Biochemist: The target is an antibiotic biosynthesis monooxygenase from Actinomycetes: MSVVVVATLTPQPGKLQQILDAFALVAPKVHDEPGCELYAAHRSANHVVIIERWSEAADLAAHAAGTPMTQLNALLRGLQSEPTDVTVLENVPFGDPLKGTIQ

The starting binder is a nanobody: QVQLVESGGGSVQAGGSLRLSCAASGRTSSIDTVAWFRQAPGKERENVAVIGTGDGITYYAESVKGRFTISRDNAKNTVYLQMNSLKPEDTAVYYCAAADIRLSGLAPKGLYDYWGQGTQVTVSS

Where do they meet?

Structural biologist: All the structures and binding effects here are computed, and none is measured. Numbering runs sequentially along each chain, without an antibody scheme. Positions 32 and 100 to 111 are the binder's, while the target's site lies between 57 and 88.

The binder's CDR3 loop follows a target strand, Asp85 to Val88, pairing its backbone with Val86. It also reaches Ala57 and Leu60 on a helix and Glu82 in a loop, where CDR1 meets the neighbouring Pro83. Each mutant is made from and compared with the best design so far, the reference.

Biochemist: What does P108V do?

Structural biologist: Pro108 rests against the target's Ala57 and Val88. With valine, computed binding goes down sharply, and no reliable pose emerges. Proline's ring restricts the backbone, so it may hold CDR3 in a shape that fits the site.

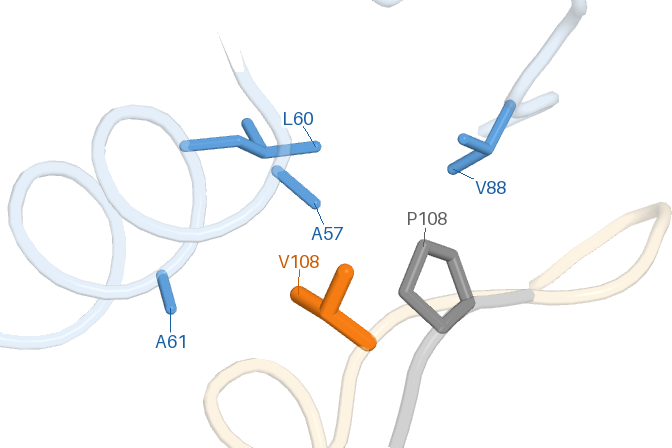
P108V near target Ala57, Leu60, Ala61 and Val88, with the old side chain gray, the new one orange and target residues blue. These views use one predicted model apiece and draw its polar contacts as dashes; the description keeps to bonds found in a majority of the models.

Biochemist: And S104G with L111A?

Structural biologist: Ser104 hydrogen-bonds to the target's Asp85 and pairs with the Val86 backbone, while Leu111 contacts Leu60. The pair is predicted to weaken binding greatly, leaving the nanobody's placement uncertain. Glycine may loosen the paired segment, and alanine offers less hydrophobic surface, but their effects can't be separated.

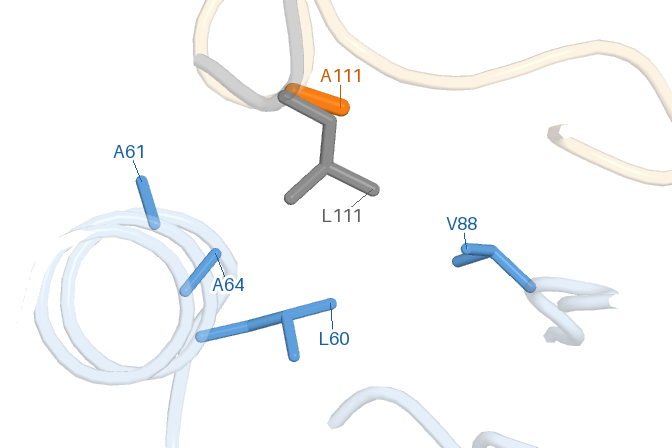
L111A, laid onto the earlier design's pose, beside target Leu60, Ala61, Ala64 and Val88.

Biochemist: What about R102K and S104A?

Structural biologist: Arg102 forms salt bridges with the target's Glu82 and Asp85, Ser104 also bonds to Asp85, and both pair with Val86. This mutant is expected to reduce affinity severely and has no dependable pose. Lysine keeps the charge, so arginine's broad hydrogen-bonding head, serine's hydroxyl or both may matter.

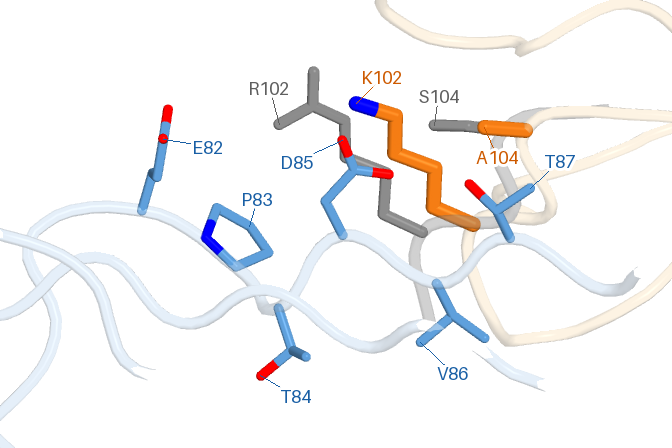
R102K and S104A along target Glu82 to Thr87.

Biochemist: How do L103I, S104L and L106V fare?

Structural biologist: Leu103 lies on the target's Val86, Ser104 bonds to Asp85 and Val86, and Leu106 grazes Val88. Computed binding goes down. Ile103 only brushes Val86, Val106 stays marginal, and Arg102 gains contact with Pro83. Leu104 keeps the backbone pairing but puts hydrocarbon against charged Asp85 in place of a hydrogen bond, a plausible cost.

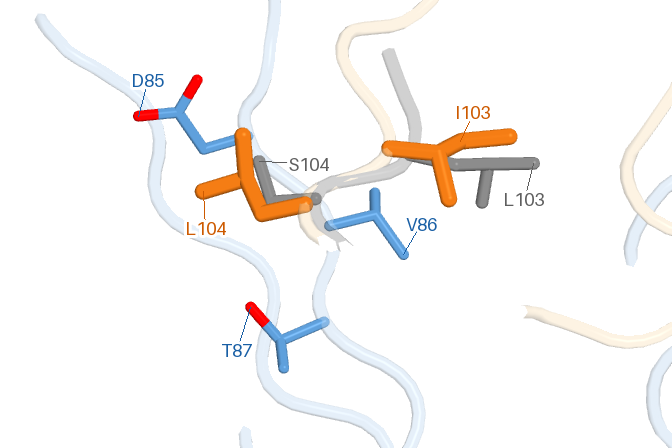
S104L and L103I beside target Asp85, Val86 and Thr87.

Biochemist: What happens with D32Y, I101N and G110E?

Structural biologist: Asp32 in CDR1 touches the target's Pro83, Ile101 has no steady partner, and Gly110 hardly reaches Ala61. Together the substitutions are predicted to strengthen binding, and this mutant becomes the reference.

Tyr32 sits on Pro83, Asn101 contacts Thr84 and hydrogen-bonds to its backbone, and Glu110 lies across Ala61, Ala64 and Ala65. Ser104 trades its Asp85 bond for contact with Thr87 and backbone pairing with Val88. Arg102 gains Pro83, while Pro108 leaves Ala57 and Val88. Better strand pairing and helix coverage probably help, though no single substitution can take the credit.

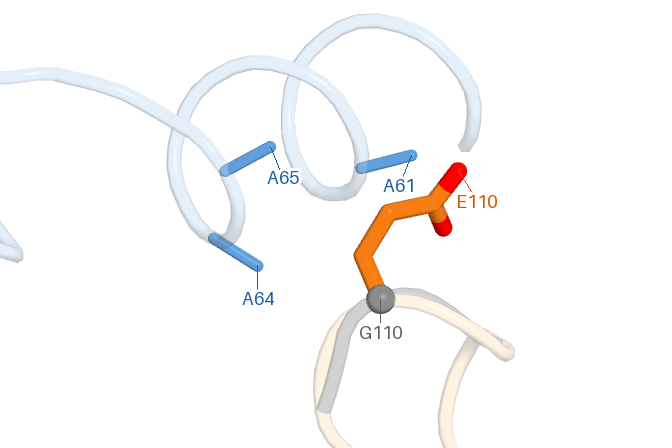
G110E near target Ala61, Ala64 and Ala65, with the old binder laid onto the new pose.

Biochemist: From there, what do Y32V, S104F and L111A do?

Structural biologist: Tyr32 covers the target's Pro83, Ser104 runs along Val86 to Val88, and Leu111 now meets Ala64. The combination is predicted to destabilize the complex greatly, with no trustworthy pose. Phenylalanine may crowd the strand, while the smaller side chains give up packing on either side.

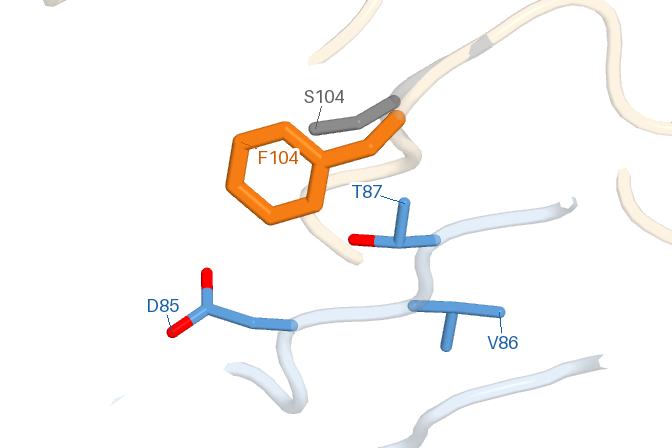
S104F, laid onto the earlier design's pose, by target Asp85, Val86 and Thr87.

Biochemist: And S104Y with E110L?

Structural biologist: Ser104 sits against the target's Thr87 between its backbone bonds, and Glu110 spans the helix alanines. Computed binding goes far down, and the arrangement is unresolved. A ring at 104 may be too bulky where the backbones approach, although losing glutamate could contribute.

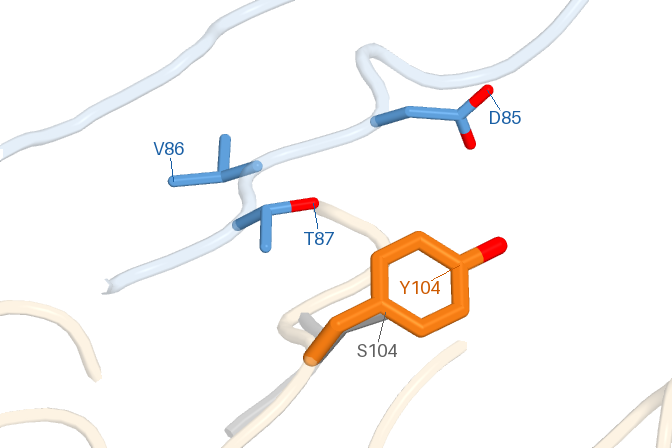
S104Y beside target Asp85, Val86 and Thr87.

Biochemist: What about Y32V, R102L and L106Y?

Structural biologist: Tyr32 and Arg102 share the target's Pro83. Arg102 also bridges Glu82 and Asp85 and pairs with Thr84 and Val86, while Leu106 skims Val88. This set is expected to reduce affinity greatly and gives no clear pose. Leucine cannot complement the acidic patch, which is one likely cause.

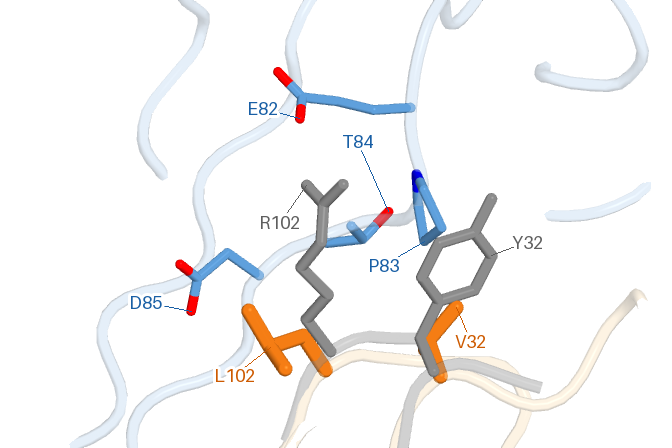
R102L and Y32V near target Glu82, Pro83, Thr84 and Asp85.

Biochemist: How does G105T with L111T come out?

Structural biologist: Gly105 lightly touches the target's Val88, and Leu111 rests on Ala64. The mutant is predicted to weaken binding markedly, and its contacts can't be assigned. Branched threonine may disallow a backbone shape open to glycine, or be too short and polar at 111.

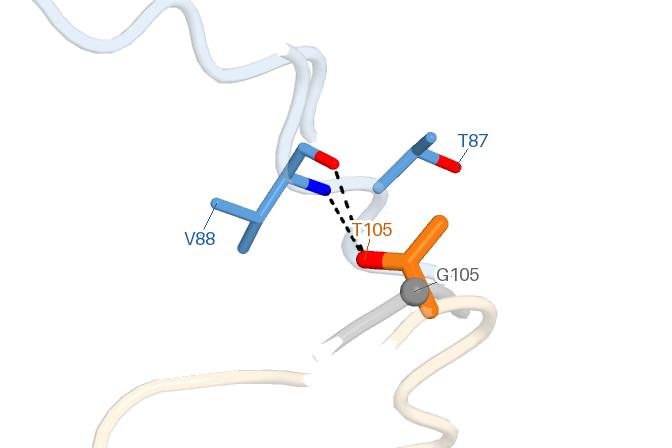
G105T beside target Thr87 and Val88.

Biochemist: And D100N with L111F?

Structural biologist: Asp100 grazes the target's Pro83, and Leu111 has its Ala64 contact. This pair is predicted to stabilize the complex, so both substitutions enter the reference. Phe111 reaches Leu60 as well as Ala64, while Asn100 remains peripheral. The ring plausibly covers the hydrophobic helix face better, but removing a negative charge near an acidic stretch could help too.

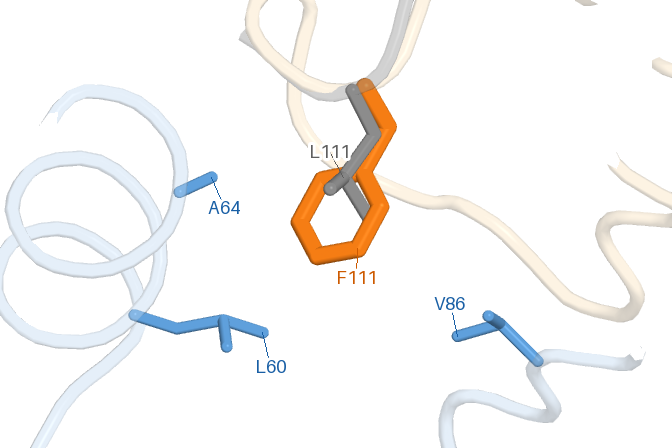
L111F among target Leu60, Ala64 and Val86.

Biochemist: What do R102N and S104D do?

Structural biologist: In this reference, Arg102 bridges to the target's Glu82 and lies against Pro83 and Asp85, and Ser104 contacts Thr87. Computed binding goes down steeply. Both positions keep their backbone bonds, and Asn102 hydrogen-bonds to Asp85, but the salt bridge and Pro83 contact disappear. Asp104 also brings negative charge near Asp85, so backbone pairing apparently cannot make up for poorly matched side chains.

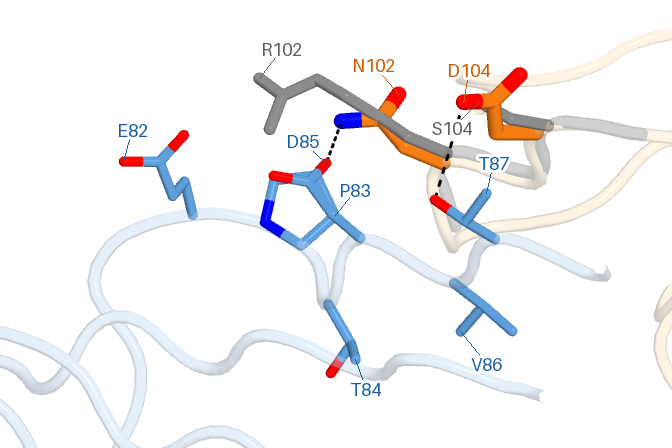
R102N and S104D along target Glu82 to Thr87.

Biochemist: What about L103K, E110T and F111M?

Structural biologist: Leu103 contacts the target's Val86, Glu110 meets Ala61, and Phe111 covers Leu60 and Ala64. The mutant is expected to reduce affinity substantially. Thr110 bonds to the Ala61 backbone and touches Ala65, but Lys103 scarcely meets Val86, and Met111 keeps only Leu60. Asn101 loses its Thr84 packing, and Arg102 loses Glu82 and Pro83. Poorer hydrophobic packing may unsettle the whole loop.

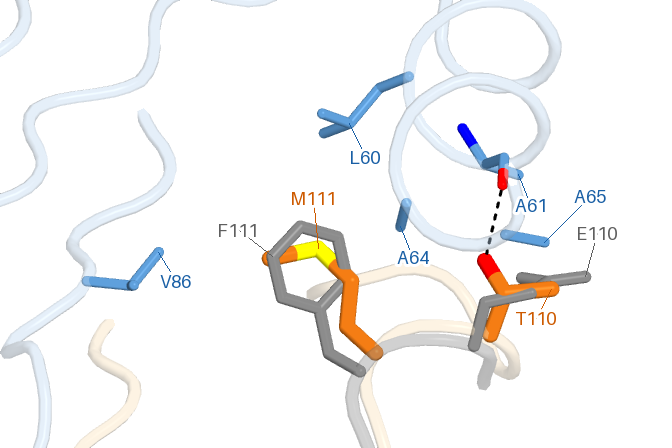
F111M and E110T near target Leu60, Ala61, Ala64, Ala65 and Val86.

Biochemist: And A107Y alone?

Structural biologist: Ala107 now only brushes the target's Val88. Tyrosine is predicted to destabilize the complex severely, and no convincing pose remains. There is probably too little room for a ring, since a light contact need not mean empty space.

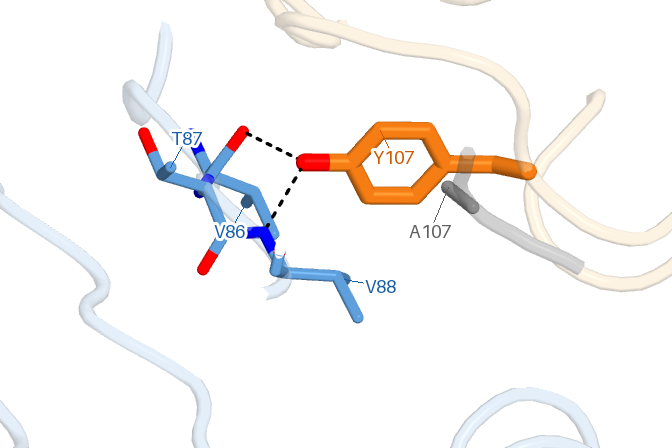
A107Y beside target Val86, Thr87 and Val88.

Biochemist: How do R102N, G105D and P108D fare?

Structural biologist: Arg102 engages the target from Glu82 to Val86, Gly105 skims Val88, and Pro108 now lies on Leu60 and Ala61. Computed binding goes down heavily, with no settled placement. Removing a positive charge and adding two negative ones probably suits this site poorly, and replacing glycine and proline may reshape CDR3.

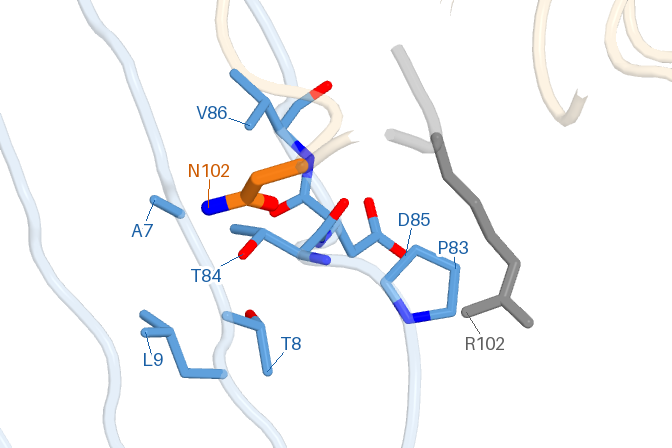
R102N, laid onto the earlier design's pose, near target Ala7 to Leu9 and Pro83 to Val86.

Biochemist: What happens with N101G and F111L?

Structural biologist: Asn101 bonds to the backbone of the target's Thr84, and Phe111 spans Leu60 and Ala64. The pair is predicted to weaken binding greatly. Gly101 loses that bond and merely grazes Pro83 and Thr84, Leu111 retains only Ala64, and Arg102 slips off Pro83. The loop seems to lose support at both ends.

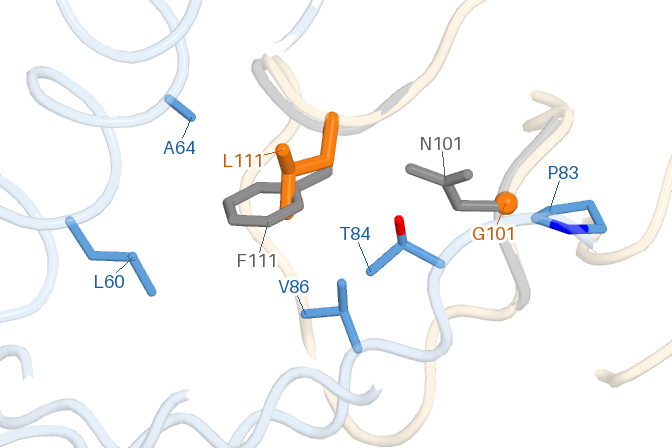
F111L and N101G with target Leu60, Ala64, Pro83, Thr84 and Val86.

Biochemist: And L103I alone?

Structural biologist: Leu103 rests on the target's Val86. Isoleucine is expected to enhance affinity and is carried into the reference. It touches Val86 only lightly, so the contacts don't explain the gain, though its branching may favor an extended backbone. The earlier loss with L103I may therefore reflect the accompanying S104L and L106V, or the different background.

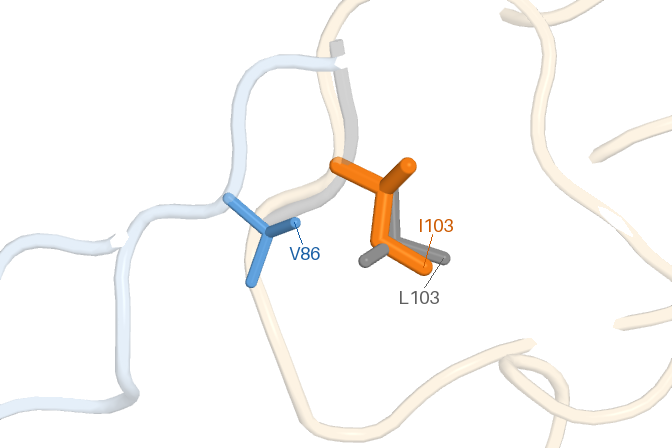
L103I beside target Val86.

Biochemist: What about Y32F, N101I and E110Y?

Structural biologist: Tyr32 sits on the target's Pro83, Asn101 bonds to Thr84, and Glu110 contacts Ala61 and Ala65. Computed binding goes down sharply. Phe32 keeps Pro83, Ile101 moves to Val86 without the hydrogen bond, and Tyr110 meets Leu60 and Ala61. Ser104 regains Asp85 but loses Thr87 and its Val88 pairing. Ala107 and Pro108 settle on Val88, with Pro108 leaving Leu60. This resembles the starting arrangement, which also has Ile101, suggesting that asparagine helps set the longer pairing.

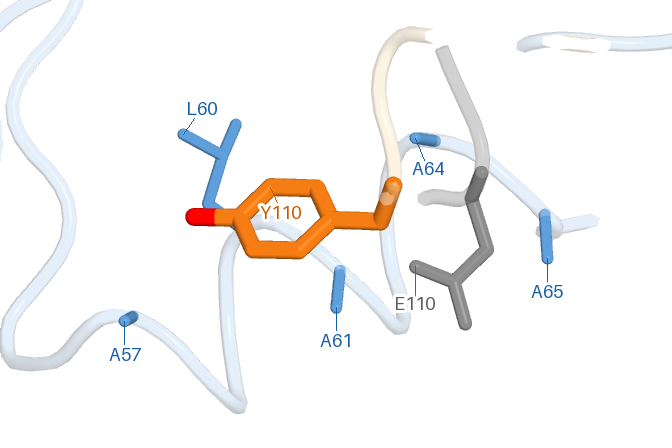
E110Y near target Ala57, Leu60, Ala61, Ala64 and Ala65.

Biochemist: Which design is best overall?

Structural biologist: The one carrying D32Y, D100N, I101N, L103I, G110E and L111F. Its computed binding is far above the starting design's, and its interface is confidently modelled. Its sequence is: QVQLVESGGGSVQAGGSLRLSCAASGRTSSIYTVAWFRQAPGKERENVAVIGTGDGITYYAESVKGRFTISRDNAKNTVYLQMNSLKPEDTAVYYCAAANNRISGLAPKEFYDYWGQGTQVTVSS

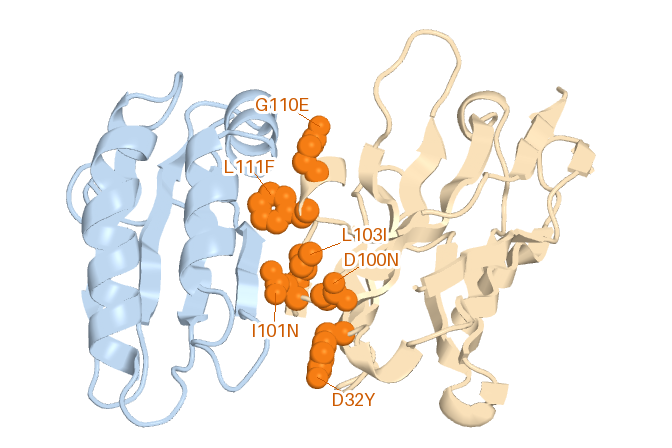
The whole final complex, target pale blue and binder pale orange, with side chains that differ from the start as orange spheres.

Biochemist: So what does this target want from a binder?

Structural biologist: The predictions favor a CDR3 that pairs its backbone with the target's Thr84, Val86 and Val88 through binder positions 102 and 104. They favor arginine at 102 for the acidic Glu82 and Asp85, a small serine at 104, isoleucine between them, and asparagine at 101 to bond with the Thr84 backbone.

On the flanks, they favor the binder's Tyr32 over the target's Pro83, with Pro108, Glu110 and a large hydrophobic Phe111 covering the helix from Leu60 to Ala65.

They disfavor bulk at 104 or 107, acidic residues along the strand, smaller side chains at 111, and replacing Arg102, Gly105 or Pro108. Only the preferences at 103, 107 and 108 rest on single substitutions, and the others are inferred from combinations.